The target is a thioredoxin family protein from Bacteroidota: MTTEMLQLTLDATASSKAILVYFFSDHCAPCQSLRPKVDALLKEEFPQMKLMLIDSEKHPEVTAHFQVFANPTLLVYFEGHEHYRLSKYVSIPQLETAVERPYSLLFDN

The starting binder is a 77-residue minibinder: SDMSPEERARLRRIVDRFRRLYAQGNAPSEQDFLNVLTDVEVVNRSPLSPEEKARRRQELFPRMERLLDRIERELAQ

Folding the sequences together gives this model.
Amino acid sequence: MTTEMLQLTLDATASSKAILVYFFSDHCAPCQSLRPKVDALLKEEFPQMKLMLIDSEKHPEVTAHFQVFANPTLLVYFEGHEHYRLSKYVSIPQLETAVERPYSLLFDN
Amino acid sequence: SDMSPEERARLRRIVDRFRRLYAQGNAPSEQDFLNVLTDVEVVNRSPLSPEEKARRRQELFPRMERLLDRIERELAQ
């Protein structure tokens, strides 16, 4: 069954120039420690990238649609296409490297 | 989900308004809205009676509407 959250997530990934979809759960300690680092990275380096947080335990329909198997998982979308995906052992430097080039192409000319 | 037609229409209007605001730019209260929407969807699939579900939605829907007003103000700043 399609929920409002699934529809909103599909619309956001399809229409945003740059969006990071962050799957987490309350029982995921690495998710808790990673979240403020992702917030800081986007604020400081990629301020035009949107962030959408999905509680994977409360939204199994969203995790199923995007084939998300682990927490944390970050989906990197540019212009409606999944560019990159990070799961489980997420590294801020790896995320920064994956985002930097396509982001600069969209926003820096 | 046990939602009445009136509740379904109200939720659709709330979510459609969020979509329009979300497309306009970044607003700090966006995640708060998504958290309350999550609470609505959790209530809808819970084992609670239809009457208790309706009671909880009656508290949650106005919170979502107030958050939409806040988001609109944040986008205007």
């Amino acid at each position: 069954m399609t929920t409002e959250m699934l529809q909103l997530t599909l619309d956001a990934t399809a229409s945003s120039k740059a969006i990071l979809v962050y799957f987490f759960s309350d029982h995921c300690a690495p998710c808790q420690s990673l979240r403020p680092k992702v917030d800081a990275l986007l604020k400081e380096e990629f301020p035009q990238m949107k962030l959408m947080l999905i509680d994977s335990e409360k939204h199994p329909e969203v995790t199923a649609h995007f084939q998300v198997f682990a927490n944390p998982t970050l989906l990197v979308y540019f212009e409606g296409h999944e560019h990159y995906r990070l799961s489980k052992y997420v590294s801020i430097p790896q995320l920064e490297t994956a985002v930097e080039r396509p982001y600069s192409l969209l926003f820096d000319n | 989900s046990d939602m009445s037609p009136e509740e379904r229409a109200r939720l659709r209007r709330i979510v459609d308004r969020f979509r329009r605001l979300y497309a306009q730019g970044n607003a700090p209260s966006e995640q708060d809205f998504l958290n309350v929407l999550t609470d609505v969807e959790v209530v809808n699939r819970s084992p609670l009676s239809p009457e208790e579900k309706a009671r909880r939605r009656q508290e949650l829907f106005p919170r979502m509407e107030r958050l939409l007003d806040r988001i609109e103000r944040e986008l205007a700043q």

The site spans the target's helical residues E4, M5, L8, D11 and A12, a strand carrying K50, M52 and L53, and a loop carrying K58 and H59. The binder's first helix lies against L8 and D11 and reaches K50. Its second helix covers M5, M52 and L53 and extends to K58 and H59. All structures and binding effects here are computed, and none has been measured.

## Design 1: F18->L

F18->L is likely a major setback. In the binder's first helix, F18 rests against target L8, and with leucine there the complex has no reliable predicted arrangement. Leucine is still hydrophobic, but may lack the reach and broad face of the ring. We keep F18.

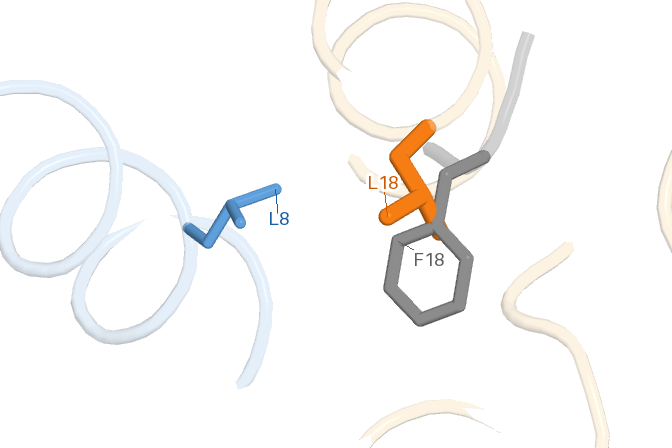
F18->L beside target L8, with the old side chain gray, the new one orange and target residues blue. Each close-up shows one of several predicted models, with close polar atoms joined by dashes; the text goes by what most predictions agree on, which may be fewer bonds.

## Design 2: V36->A and T38->S

With V36->A and T38->S, the binder's predicted hold on the target is stronger. Both lie in the second helix, where position 36 has no lasting target contact. S38 keeps threonine's hydrogen bond and packing with target H59 but leaves target K58, and binder L11 loses target E4. A smaller hydroxyl side chain may fit more easily, though we cannot separate the swaps. Both enter the best design so far.

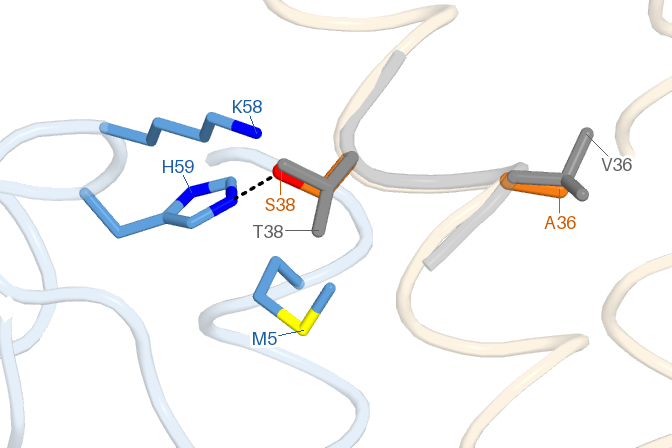
T38->S and V36->A, with target M5, K58 and H59.

## Design 3: P28->D

The P28->D variant shows essentially unchanged predicted binding. The binder's loop proline has no steady target contact, whereas aspartate forms a salt bridge with target K43. Binder D39 also pairs with target K58. Surface salt bridges often barely repay the cost of shedding water, which may apply here. The swap is set aside.

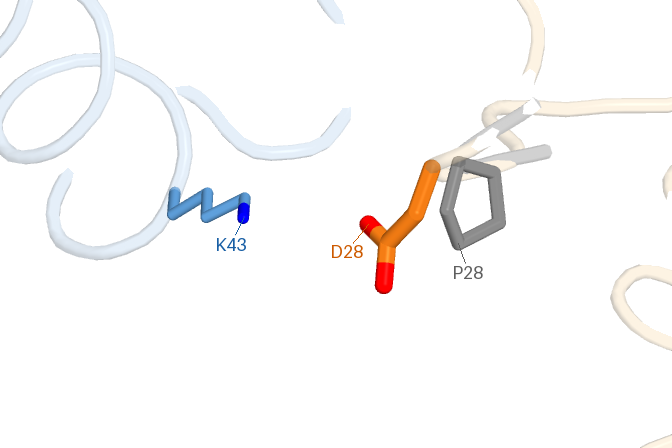
P28->D with target K43.

## Design 4: Q31->N and R45->L

If the binder undergoes Q31->N and R45->L, its complex is expected to form far less readily. These second-helix residues hydrogen-bond to the target's backbone, Q31 at L53 and R45 at K58. The variant cannot be placed with confidence. Asparagine may fall short, and leucine's side chain cannot hydrogen-bond, so either could be responsible. Neither is kept.

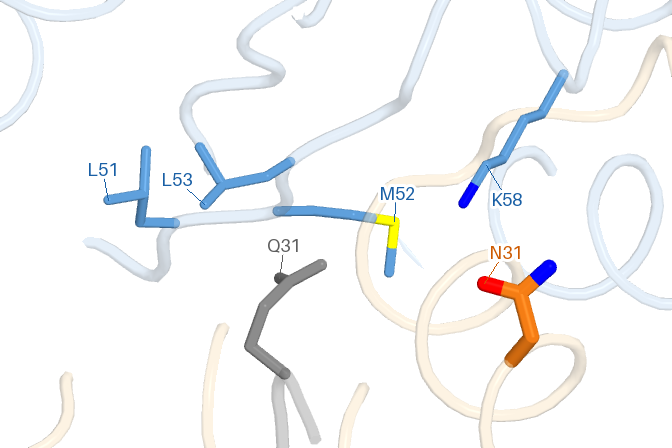
Q31->N laid onto the earlier design's pose, with target M52, L53 and K58.

## Design 5: F18->I and N26->W

Together, F18->I and N26->W are likely a large step backward. Binder F18 packs against target L8, while N26, in the binder's loop, hydrogen-bonds to target K50 and the P47 backbone. No dependable pose emerges. Losing the ring could suffice, as in design 1, but bulky tryptophan may also disturb the loop. We drop both.

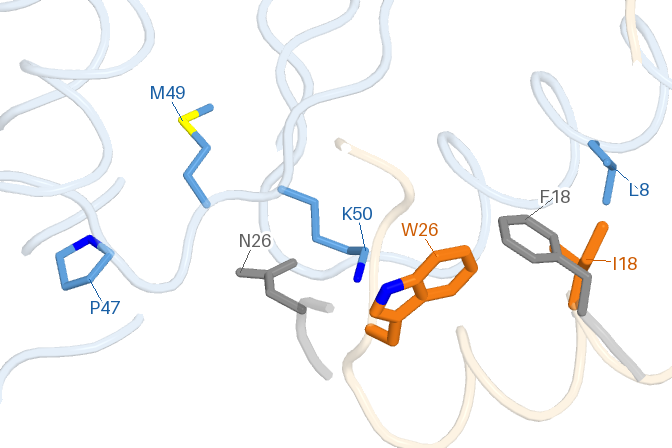
N26->W and F18->I overlaid on the earlier pose, with target L8, P47 and K50.

## Design 6: V15->F and Q31->M

In the variant with V15->F and Q31->M, the modelled hold is much weaker. First-helix V15 nestles against target E4 and L8, and binder Q31 both packs and hydrogen-bonds at target L53. The variant's placement is uncertain. Phenylalanine may crowd the target helix, while methionine lacks glutamine's amide. Both are discarded.

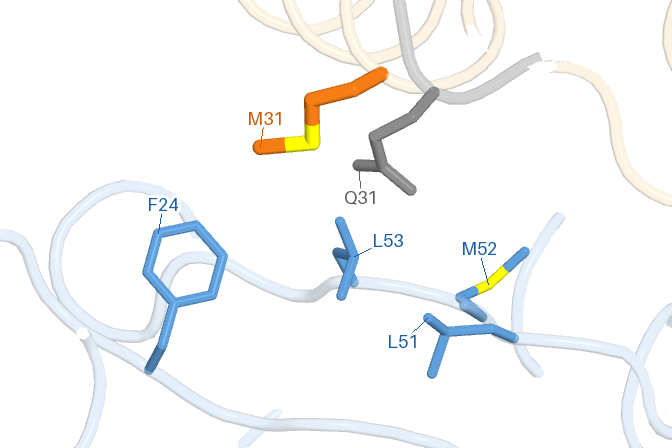
Q31->M with target F24, M52 and L53.

## Design 7: D16->E and S38->T

The variant with D16->E and S38->T shows reduced predicted binding. Position 16, in the first helix, stays clear of the target. Restoring T38 recovers packing on target K58 and preserves the H59 hydrogen bond. With A36 still present, this hints that serine mattered in design 2, although D16->E clouds the comparison. We keep D16 and S38.

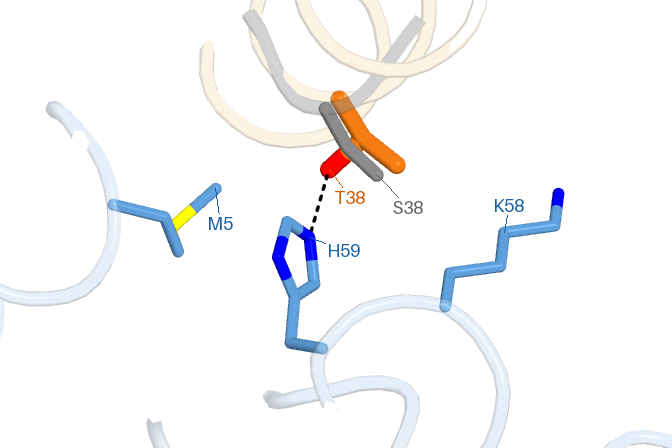
S38->T with target M5, K58 and H59.

## Design 8: Q31->R

With Q31->R, the complex is predicted to form less readily. Arginine still packs against target L53, but loses the backbone hydrogen bond and brings positive charge near target R35. Binder V15 also leaves target L8. Binder Y22 and N26 gain hydrogen bonds to the target backbone, apparently too little compensation. The neutral glutamine stays.

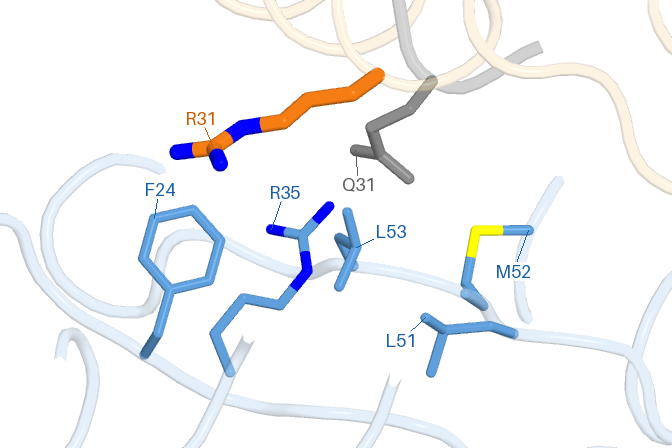
Q31->R with target R35, M52 and L53.

## Design 9: E41->V and R45->A

E41->V with R45->A is likely a severe setback. In the second helix, E41 hydrogen-bonds to the backbone of target E4 and M5, and R45 to that of target K58. Neither replacement can make those bonds, and no trustworthy pose results. Removing E41's charge from beside target E61 seems not to offset the damage. Neither swap is retained.

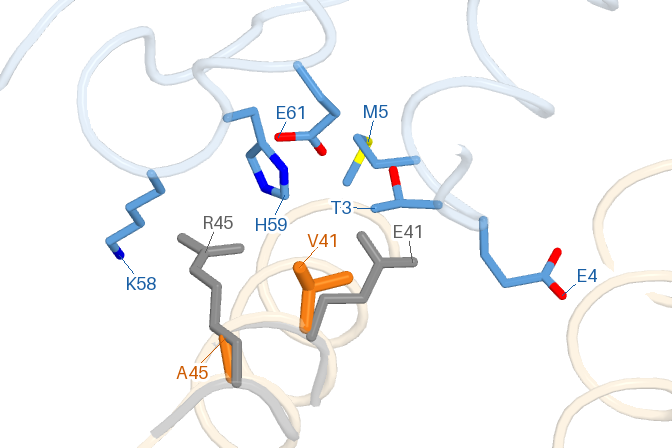
E41->V and R45->A laid onto the earlier pose, with target E4, M5, K58 and E61.

## Design 10: I14->Q

In the I14->Q variant, the computed hold on the target is stronger. Neither residue at this first-helix position makes steady target contact. Nearby, however, binder L11 regains packing on target E4, and binder R12 forms a salt bridge with it. The effect looks indirect, perhaps through how the helix sits. Q14 joins the best design so far.

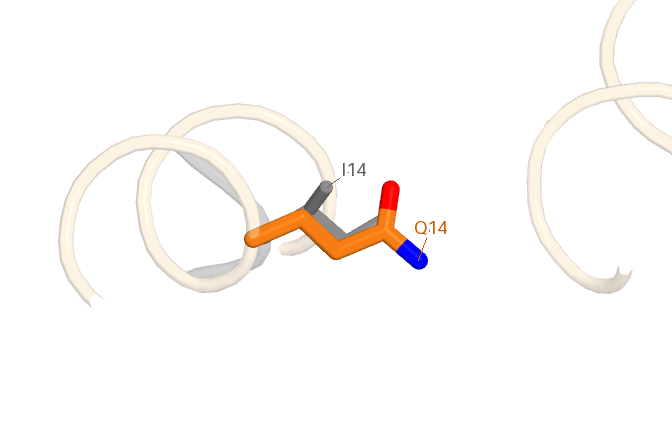
I14->Q, with no target residue near enough to draw.

## Design 11: R19->K and G25->Q

The variant with R19->K and G25->Q shows lower predicted binding. First-helix K19 preserves the salt bridge to target D11 and adds packing on target L8. Loop residue Q25 keeps glycine's backbone hydrogen bond to target K50, and its neighbors gain contacts. The contacts do not explain the decline, though the loop may need glycine's flexibility. We keep neither swap.

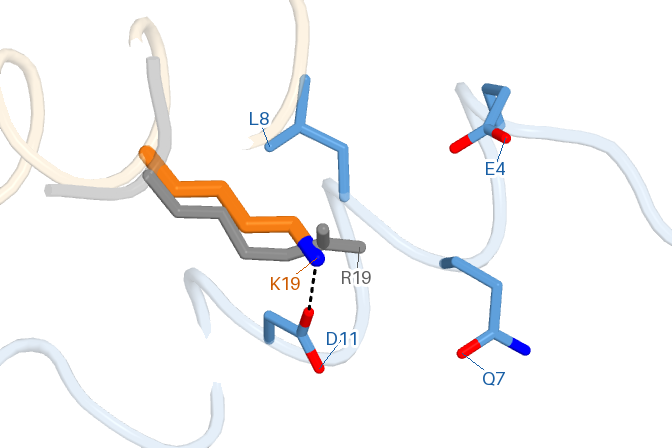
R19->K with target L8 and D11.

## Design 12: R45->Y

If the binder undergoes R45->Y, the complex is expected to form much less readily. Binder R45 donates a hydrogen bond to the backbone of target K58, and with tyrosine the pose becomes unreliable. This single swap suggests that arginine's long, flexible reach matters, and that its loss could account for designs 4 and 9. R45 stays.

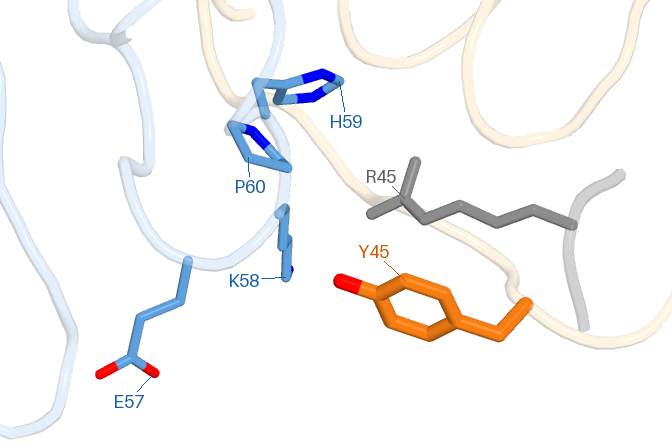
R45->Y overlaid on the earlier pose, with target E57, K58 and H59.

## Design 13: D16->E

D16->E is likely a wash. Neither acid contacts the target steadily, and binder R12 loses its salt bridge to target E4 at little apparent cost. This points toward S38->T as the trouble in design 7, although that binder lacked Q14. We stay with D16.

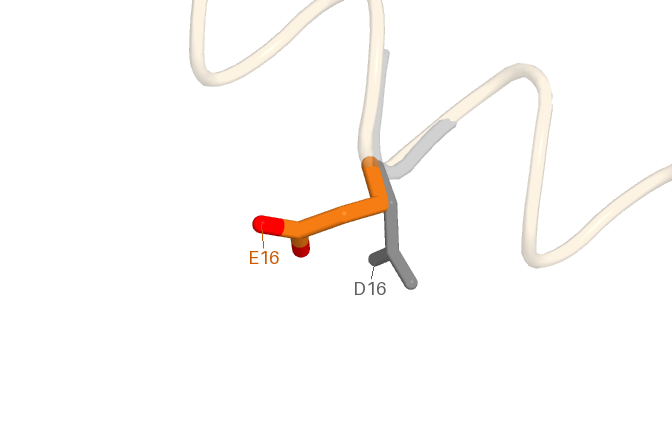
D16->E, with no target residue within drawing range.

## Design 14: Q31->R and V42->L

With Q31->R and V42->L, the predicted hold is far weaker. Binder Q31 hydrogen-bonds at target L53, and V42, in the second helix, leans against target K58. The variant has no convincing placement. Q31->R alone did less predicted harm in design 8, so the larger leucine may add crowding. Both are dropped.

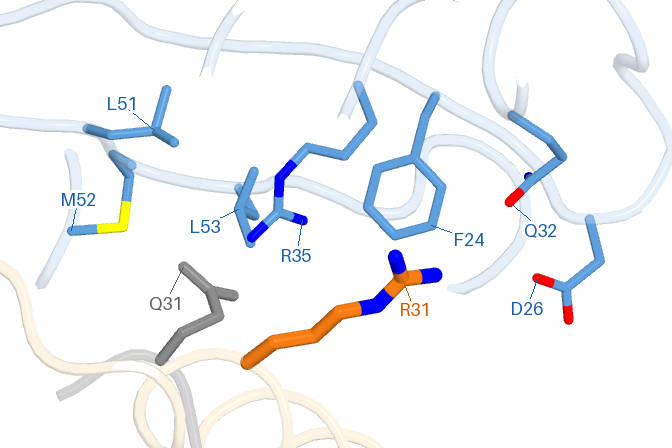
Q31->R with target R35 and L53.

## Design 15: Y22->V and V42->Q

The variant with Y22->V and V42->Q shows sharply reduced predicted binding. In the first helix, V22 retains the backbone hydrogen bond to target K50 but loses tyrosine's packing on target K50 and M52. Q42 adds a hydrogen bond to the target K58 backbone. The binder shifts, and its loop loses hydrogen bonds to target K50 and P47. The missing ring is a plausible, unproven cause. Neither swap carries forward.

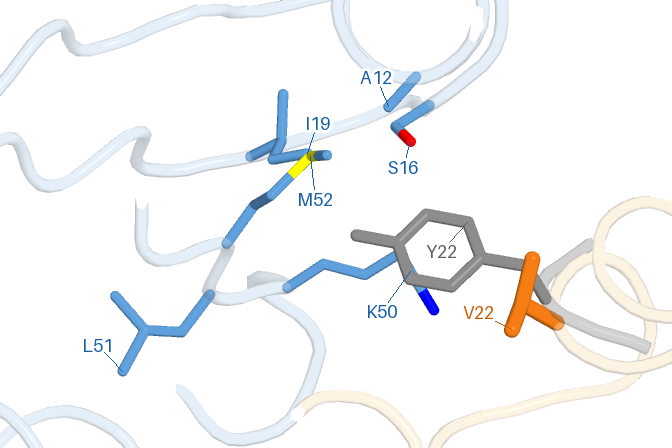
Y22->V with target A12, K50 and M52.

## Design 16: Y22->W and S38->E

With Y22->W and S38->E, the complex is predicted to form far less readily. W22 keeps tyrosine's contacts and adds target I19. E38 gains packing on target M5 and K58, but loses the hydrogen bond to target H59 and brings negative charge near target D55. Repulsion or crowding may outweigh the extra packing. We keep Y22 and S38.

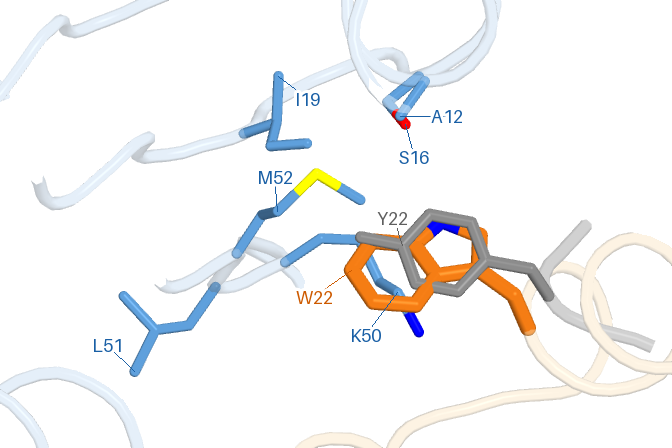
Y22->W with target I19, K50 and M52.

## Design 17: A23->K and P28->D

A23->K with P28->D is likely an improvement. Where first-helix alanine had no steady contact, K23 just grazes target S15. D28 makes no lasting contact this time, and binder L11 and R19 lose packing on target E4 and D11, respectively. These changes do not explain the gain. P28->D alone looked neutral earlier, which hints at lysine or the combination. Both enter the best design so far.

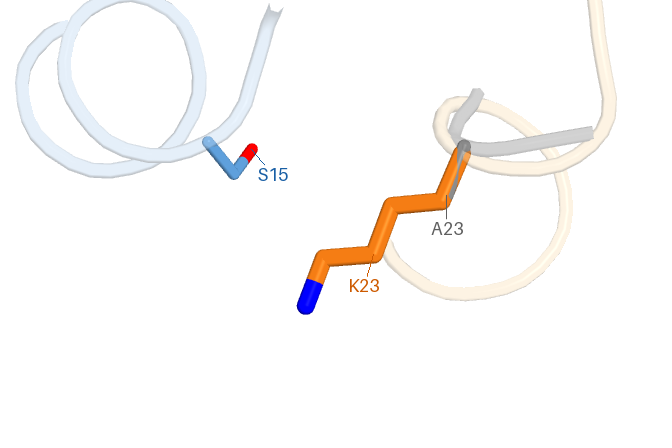
A23->K with target S15.

## Design 18: R19->Y and N26->F

In the variant with R19->Y and N26->F, the modelled hold is much weaker. Y19 trades the salt bridge to target D11 for packing and hydrogen bonds to target S15 and the D11 backbone. F26 lies along target P47 through K50 but loses the hydrogen bond to P47. Aromatic packing seems a poor substitute for at least one of these polar interactions. Both are set aside.

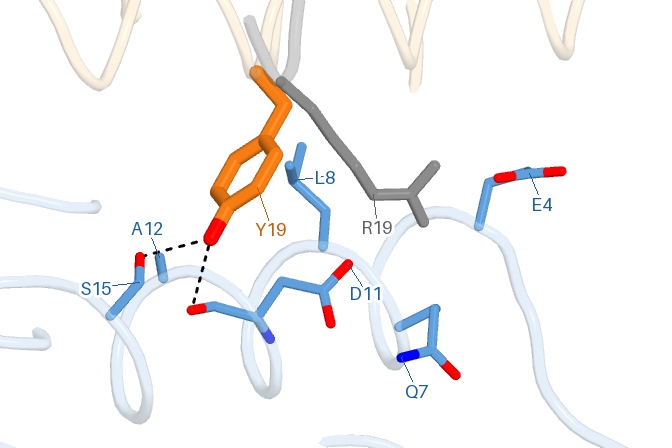
R19->Y with target L8, D11 and S15.

## Design 19: L34->E and L37->I

The variant with L34->E and L37->I shows greatly reduced predicted binding. These second-helix leucines cover target M5, with L34 also touching target M52 and L37 target E4. The variant finds no credible pose. Burying a charge against methionines is probably costly, though isoleucine's different branching may contribute. Both leucines stay.

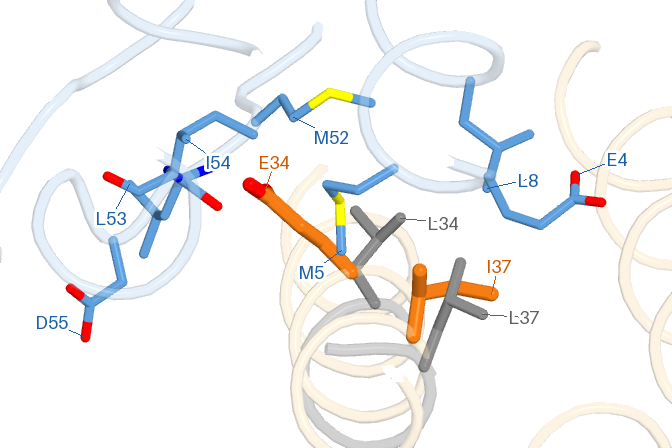
L34->E and L37->I laid onto the earlier pose, with target E4, M5 and M52.

## The final design

The best overall is design 17, which carries I14->Q, A23->K, P28->D, V36->A and T38->S: SDMSPEERARLRRQVDRFRRLYKQGNADSEQDFLNALSDVEVVNRSPLSPEEKARRRQELFPRMERLLDRIERELAQ

Its interface is modelled with confidence, and it is predicted to bind far better than the starting binder.

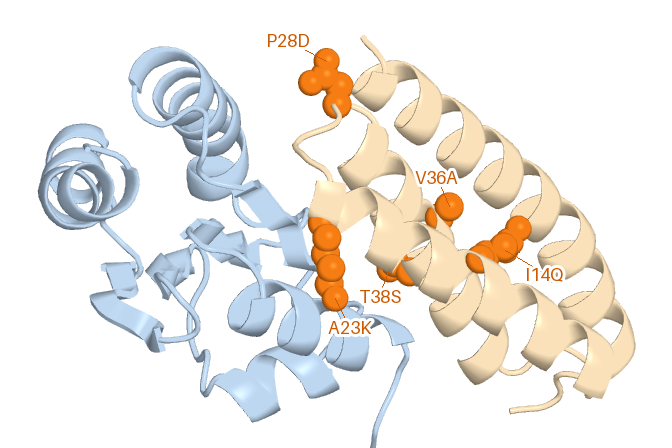
The final complex, with the target pale blue, the binder pale orange and side chains that differ from the start as orange spheres.

The predictions favor a closely fitted hydrophobic center: binder V15 and aromatic F18 against target L8, Y22 against target K50 and M52, and L34 and L37 over target M5. Around it, they favor polar side chains of suitable reach. Binder Q31 and R45, each tested alone, bond to the target backbone at L53 and K58, and the small S38 bonds to target H59. With less direct evidence, they favor keeping binder R19 for target D11, E41 for the backbone of target E4 and M5, and the loop's G25 and N26.

The modelled gains come from the interface's margins, and extra contacts alone are a poor guide. The predictions argue against removing the rings at binder positions 18 and 22, burying charge at 34, placing positive charge near target R35 or negative charge near target D55, and trading polar anchors for hydrophobic bulk.